Side-chain replacements in a minibinder against a plasmid stabilization protein

The target was a plasmid stabilization protein from Burkholderiaceae, possibly a single domain of it.

Target sequence: MDLKFLHEALDRLETDAGFDHDLPQAVVRAYRKRLAVFRSATSRHDLLASRSLGMTCQAGGGRCRASLIDNFALVFEIVDDDSLVTVVSINSVESEMSI

Starting minibinder, 75 residues: SVVSLEEKRKVVEEVSKIVVKRLKEAGPKNEEEKKELKEELMEELAKRLRKKYSPEKAEELIKYVDGMLDDIIMN

The predicted pose of the binder on its target:
């Protein structure tokens, strides 16, 4: 699927190896791994079949979440008839940190 | 950096699809099998990059792809 990023920092986390936005390295690596899975997937069903994503979506197919590591989650939306993933944010459950 | 952002994004898109597919097909069960898969893929991808890009661009992209394979396969 194609990707779009809601914020430039989310794109830069993938394309700039030295950039971490003060996130733990394990979280940044998990994020990059999830993006590779999104790029490889052809549909929402492909993503749901991935056990490692731990993916959940709101009713009506709106906003989705995938688990990362250390109580971080990746927020995204699947749009344009499963052709595009919009990457929305990286959230921390405990600290309410978001980028 | 001698590699443009657009060139890097195209490499990221192509490599992500190749690696995730090969990872699913191979199903490595331990760290040694993961390392063997990474080495095999790096050899193949480095050859493709050196054929497609100038020497300076290819070496920069190979370093970047090595990090991608660590993220996807080893972690």
């Amino acid at each position: 699927m194609d990707l779009k990023f809601l914020h430039e920092a989310l794109d830069r986390l993938e394309t700039d190896a030295g950039f971490d936005h003060d996130l733990p390295q394990a979280v940044v690596r998990a994020y990059r791994k999830r993006l590779a899975v999104f790029r490889s997937a052809t549909s929402r069903h492909d993503l749901l079949a991935s056990r490692s994503l731990g993916m959940t979506c709101q009713a009506g197919g709106g906003r989705c979440r995938a688990s990362l590591i250390d109580n971080f989650a990746l927020v995204f939306e699947i749009v344009d008839d499963d052709s595009l993933v919009t990457v929305v944010s990286i959230n921390s459950v405990e600290s309410e940190m978001s980028i | 950096s001698v590699v443009s952002l657009e060139e890097k994004r195209k490499v990221v898109e192509e490599v992500s699809k190749i690696v995730v597919k090969r990872l699913k097909e191979a199903g490595p069960k331990n760290e040694e099998e993961k390392k063997e898969l990474k080495e095999e893929l790096m050899e193949e991808l480095a050859k493709r990059l050196r054929k497609k890009y100038s020497p300076e661009k290819a070496e920069e992209l190979i370093k970047y792809v090595d990090g991608m394979l660590d993220d996807i396969i080893m972690n």

The site comprised two helical stretches of the target, Asp11 to Thr15 and Arg29 to Ser40, along with loop residues Asp16 and Ala17. The binder faced it with helices 1 and 3. All structures and outcomes here are model predictions, not laboratory results. Each step was compared with the reference, the best design up to that point.

Step 1. Against the target, the V20A+D71Y variant was predicted to perform far worse than the reference, the starting design. In helix 1, Val20 had rested on target Ala36 and Ser40; in helix 3, Asp71 had lain against target Arg29 and formed a salt bridge with Arg32. No reliable pose emerged. Lost nonpolar bulk, lost charge pairing or both may have been responsible.

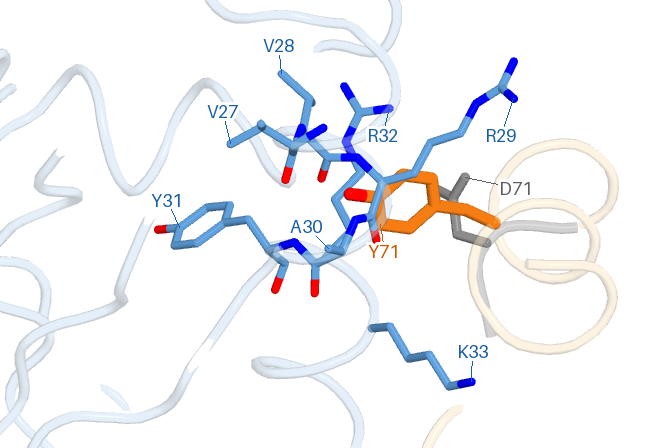
D71Y overlaid on the earlier pose near target Arg29, Arg32 and Lys33, with the old side chain gray, the new one orange and target residues blue. Throughout, dashed lines are the polar contacts of just the one model drawn; a bond that most other predictions lack is treated as absent in the text.

Step 2. As a variant of the reference, E13D+K17Y+D71M+N75R was a much weaker predicted binder. Binder Glu13 and Lys17 had both leaned on target Arg39, Glu13 through a salt bridge. The model could not place the variant with confidence. Removing Asp71 while adding arginine at the binder's tip, near target Arg29 and Lys33, plausibly suited that positive patch poorly.

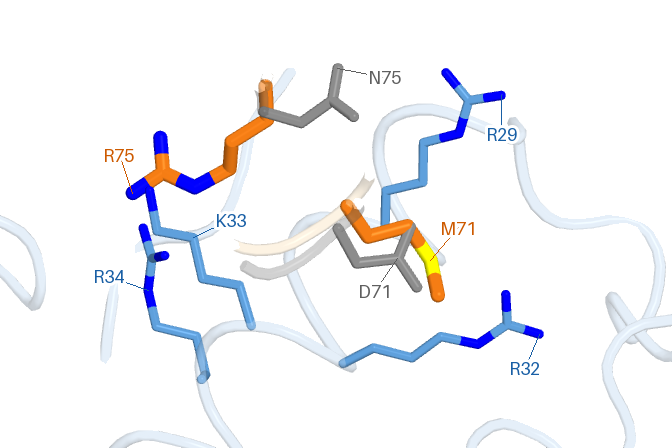
D71M and N75R overlaid on the earlier pose beside target Arg29, Arg32 and Lys33.

Step 3. Introduced into this binder, K8N+S16R was a large setback for predicted binding. Binder Lys8 had hydrogen-bonded to the backbone of target Thr15, and Ser16 had fitted against target Ala36 and Arg39. The new pose was uncertain, but a long, positive arginine may have crowded the space serine occupied and repelled Arg39.

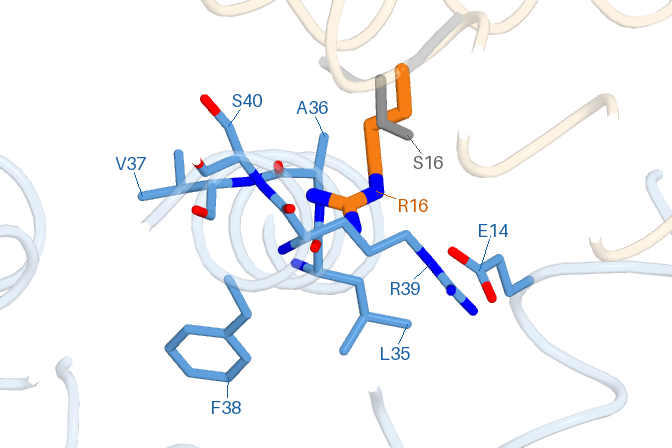
S16R overlaid on the earlier pose near target Ala36, Arg39 and Ser40.

Step 4. The binder bearing R9S+E13I+Y64L+N75H fell far short of the reference in the predictions. It adopted a different pose. Binder Arg9 had paired with target Asp11, whereas Ser9 made a backbone hydrogen bond with target Ser40. Ile13 lay on target Lys33 and Ala36 instead of Arg39. Leu64 only grazed target Arg39 and Ser40, far from Tyr64's partners Glu14 and Thr15, and His75 made no lasting contact. Losing several polar links together probably unsettled the original orientation.

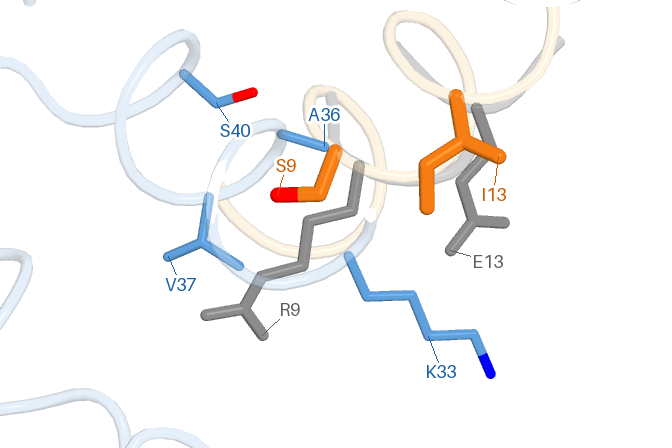
R9S and E13I near target Lys33, Ala36 and Ser40, with the old binder overlaid on the new pose.

Step 5. The L5R+V12I+D71T+I72R variant was predicted to fare much worse against the target than the reference. Binder Leu5 had touched target Thr15, Val12 had sat against Glu14 and Arg39, and Ile72 had covered Ala36. No dependable pose was found. Exchanging nonpolar packing for positive charge, while again losing Asp71, was a plausible cause.

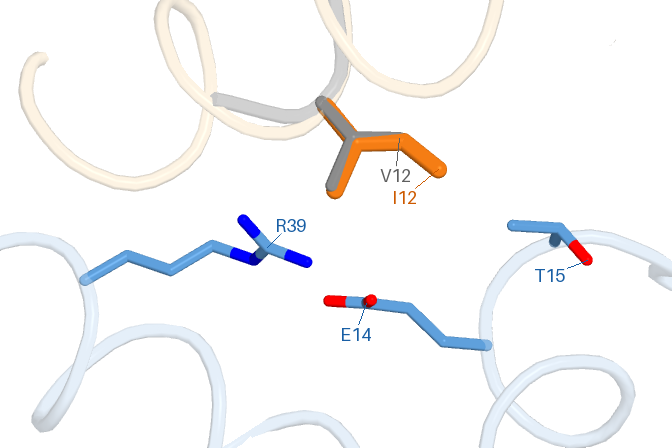
V12I beside target Glu14, Thr15 and Arg39.

Step 6. L5A+D71V was expected to be a weaker binder than the reference. The short Ala5 no longer held contact with target Thr15. Val71 packed against target Arg29, Arg32 and Lys33 but could not form the salt bridge. That packing apparently failed to make up for the combined losses.

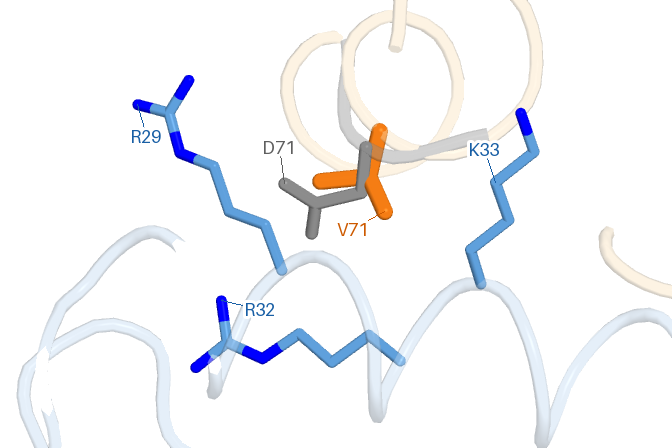
D71V against target Arg29, Arg32 and Lys33.

Step 7. In this binder, V20I+I72V was an improvement for predicted binding. Ile20 kept valine's contacts with target Ala36 and Ser40 and also reached Val37. Val72 stayed on target Ala36 and added Lys33. Together they probably fitted this partly nonpolar helix face more closely. The variant became the reference.

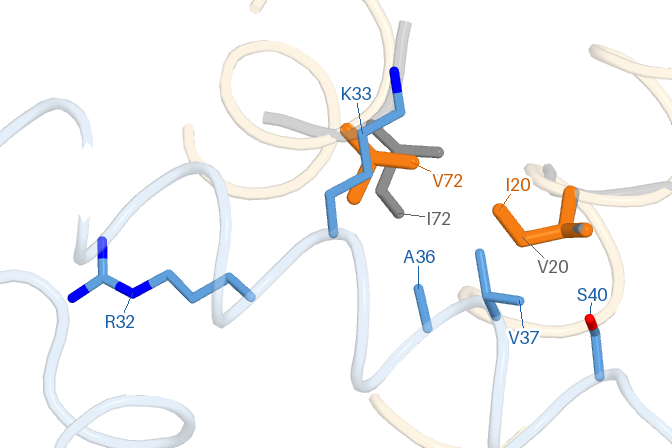
V20I and I72V near target Lys33, Ala36, Val37 and Ser40.

Step 8. The binder carrying K8T+Y64F underperformed the reference by a wide computed margin. Binder Lys8 and Tyr64 had hydrogen-bonded to the target backbone at Thr15 and Glu14, respectively. Threonine is much shorter than lysine, and phenylalanine lacks tyrosine's hydroxyl, but without a trustworthy pose the cause remained open.

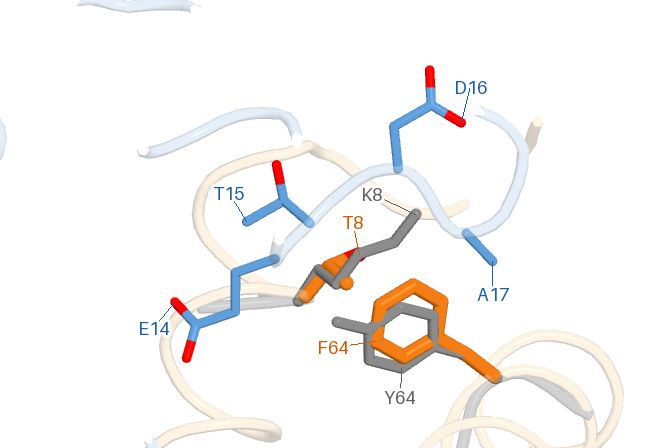
K8T and Y64F overlaid on the earlier pose near target Glu14, Thr15 and Ala17.

Step 9. Against the target, the L5Q+E14V variant was modelled as worse than the reference. Gln5 traded leucine's packing on target Thr15 for a hydrogen bond to it. The binder's own position 14 had no steady target contact before or after. The contacts left the decline unexplained, although valine's modest helix propensity may have mattered.

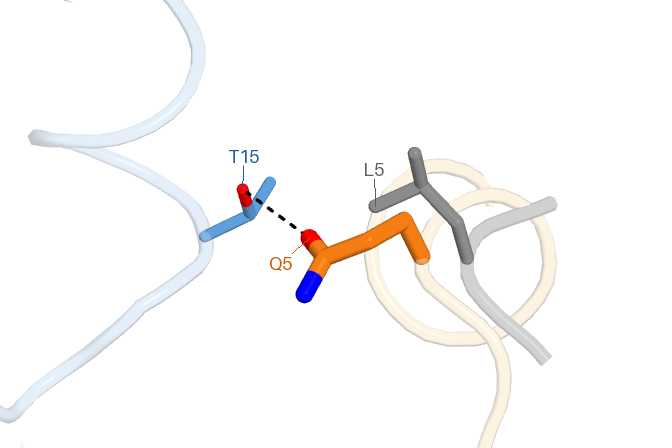
L5Q beside target Thr15.

Step 10. As a variant of the reference, A46S+Y64F+G67S+I73V was a stronger predicted binder. Phe64 lost the hydrogen bond to target Glu14 but kept its ring on Thr15, and Ser67 brushed target Ala17. Binder positions 46, in helix 2, and 73 stayed out of steady contact. These contacts did not clearly account for the gain; replacing a flexible glycine may have steadied helix 3. All four replacements entered the reference.

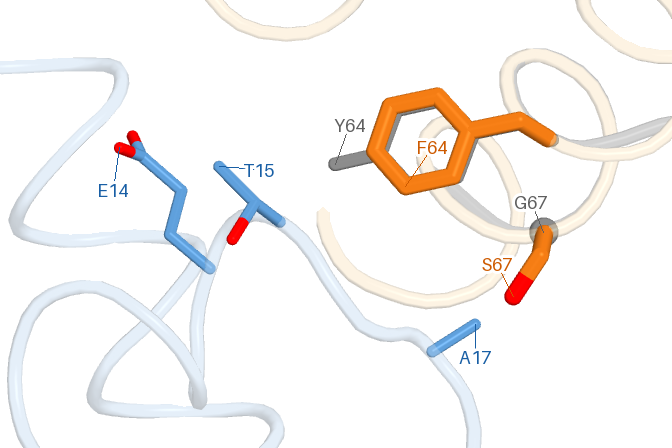
Y64F and G67S near target Glu14, Thr15 and Ala17.

Step 11. Introduced into this binder, L5Q+K8T improved predicted binding. Gln5 now both packed on target Thr15 and hydrogen-bonded to it, while Thr8 kept lysine's packing there without its backbone bond. Binder Phe64 gained contact with target Ala17, and Val12 lost Arg39. A snugger fit around Thr15 may explain the result. Both replacements had appeared in losing variants, and Thr8 now coexisted with Phe64, unlike the outcome of step 8, so their value seemed to depend on context. This design became the reference.

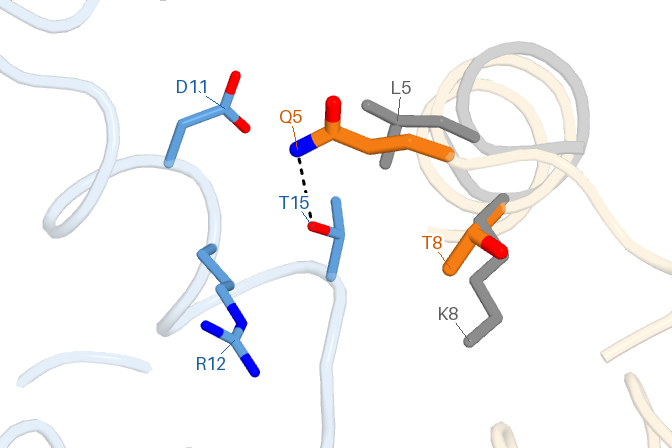
L5Q and K8T near target Asp11, Arg12 and Thr15.

Step 12. The binder bearing R9E+V12T+E13R+I20P trailed the reference badly in the predictions. The charge reversals put like charges where binder Arg9 had paired with target Asp11 and Glu13 with Arg39. Thr12 made the contact with target Glu14 more polar, and proline risked breaking helix 1 where Ile20 had packed. With no credible pose, these possible causes could not be separated.

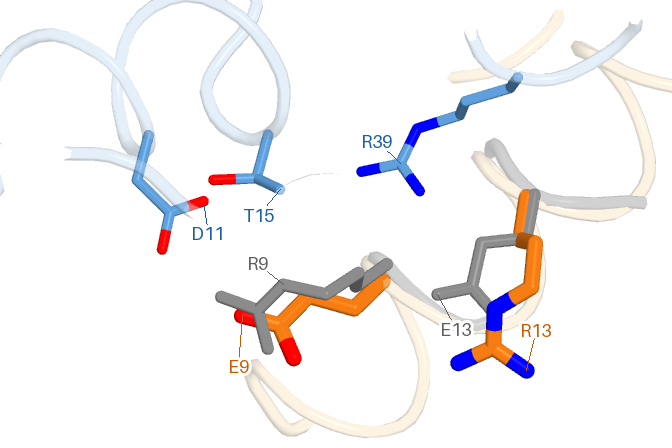
R9E and E13R overlaid on the earlier pose near target Asp11, Thr15 and Arg39.

Step 13. The Q5N+F64S variant was computed to perform far worse against the target than the reference. Its placement was unresolved. Asparagine may have been too short to preserve Gln5's hold on target Thr15, and serine offered little to replace the Phe64 ring lying on Thr15 and Ala17.

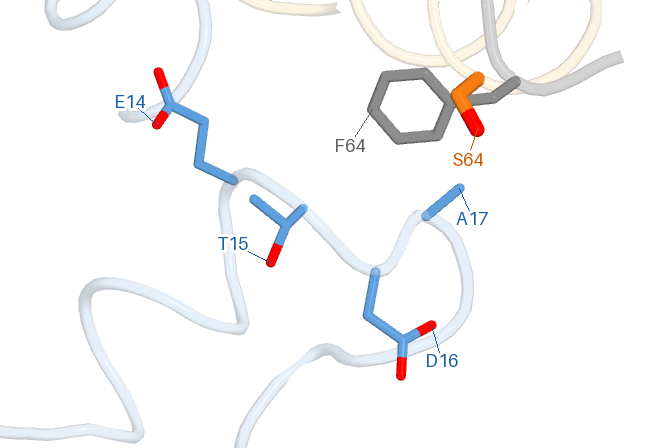
F64S overlaid on the earlier pose near target Glu14, Thr15 and Ala17.

Step 14. I20K+S67N+V72L+N75L was expected to be a far weaker binder than the reference. Lys20 still touched target Ala36 and Ser40 but lost Val37, Asn67 left target Ala17, and binder Asp71 lost its packing on Arg32. Leu72 kept valine's contacts. Leu75, like Asn75 in the reference, packed on target Arg29 and made a backbone hydrogen bond with Lys33. Putting a charge on the nonpolar patch at Ala36 was a likely contributor.

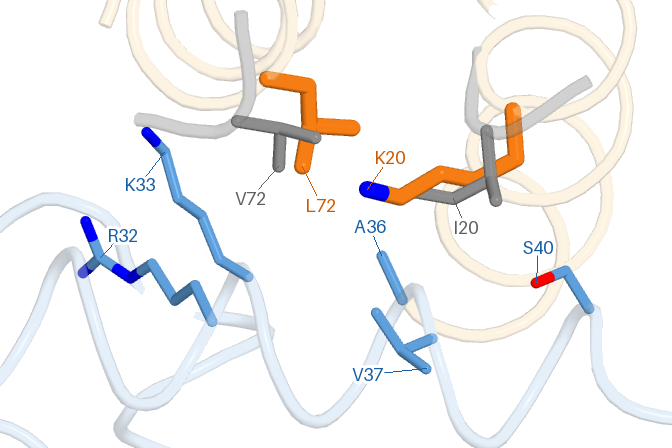
I20K and V72L near target Lys33, Ala36, Val37 and Ser40.

Step 15. In this binder, E13K+V72I was a roughly neutral change for predicted binding. Lys13 still packed on target Arg39, although like charges now stood in place of the salt bridge. Ile72 touched target Lys33 and Ala36, as valine had. The bridge therefore seemed dispensable, unless Ile72 offset its loss. The reference was retained.

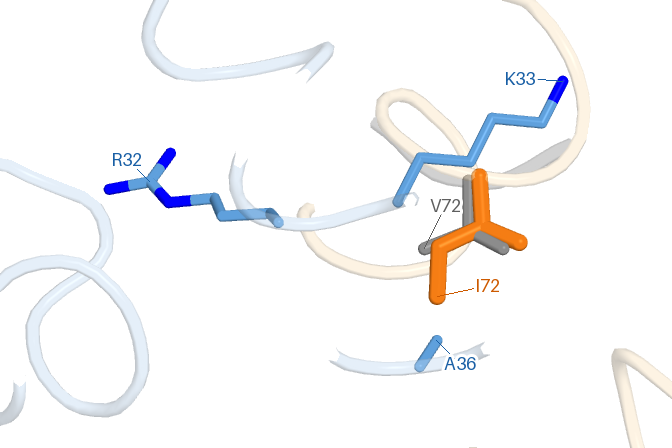
V72I beside target Arg32, Lys33 and Ala36.

Step 16. The binder carrying F64D+D71R+V72F+N75R was predicted to underperform the reference severely. No convincing pose was obtained. Asp64 removed the ring from target Thr15 and Ala17, Phe72 added bulk near Ala36, and binder Arg71 and Arg75 brought positive charge toward target Arg29, Arg32 and Lys33. Any of these could have contributed.

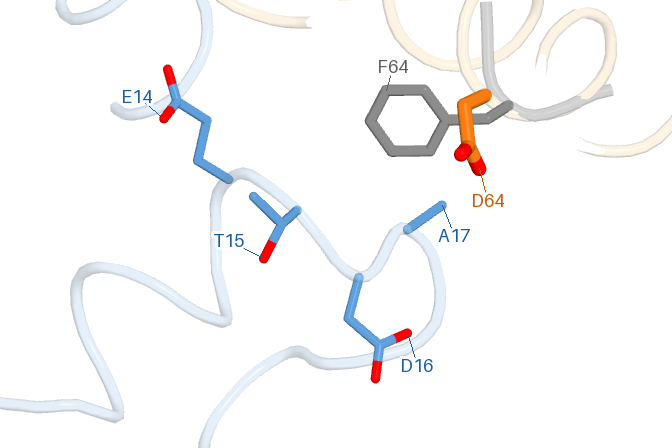
F64D overlaid on the earlier pose near target Glu14, Thr15, Asp16 and Ala17.

The best design came from step 11 and carried L5Q+K8T+V20I+A46S+Y64F+G67S+I72V+I73V. It had a confidently modelled interface and was predicted to bind far better than the start.

Final sequence: SVVSQEETRKVVEEVSKIVIKRLKEAGPKNEEEKKELKEELMEELSKRLRKKYSPEKAEELIKFVDSMLDDVVMN

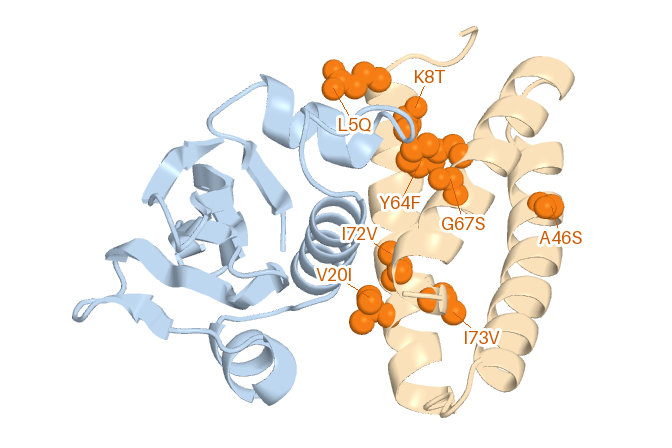
The whole final complex, with the target pale blue, the binder pale orange and side chains that differ from the start as orange spheres.

Since every step combined replacements, the preferences of individual positions remain inferences. Around target Thr15 and Ala17, the predictions favored an aromatic ring at binder position 64, together with the pairing of a hydrogen-bonding Gln5 and a compact Thr8. On the target helix bearing Ala36, they favored a small residue at binder position 16, isoleucine at 20 to reach Val37, and valine or isoleucine at 72.

Among the charged contacts, the predictions favored keeping binder Asp71 against target Arg32, since every variant replacing it lost ground, and likewise Arg9 against target Asp11. Binder Val12 on target Glu14 and Asn75 on Arg29 and Lys33 completed the interface, while position 13 tolerated either charge beside Arg39. The predictions argued against arginine at binder positions 16, 71, 72 and 75, lysine or proline at 20, and small polar residues at 64.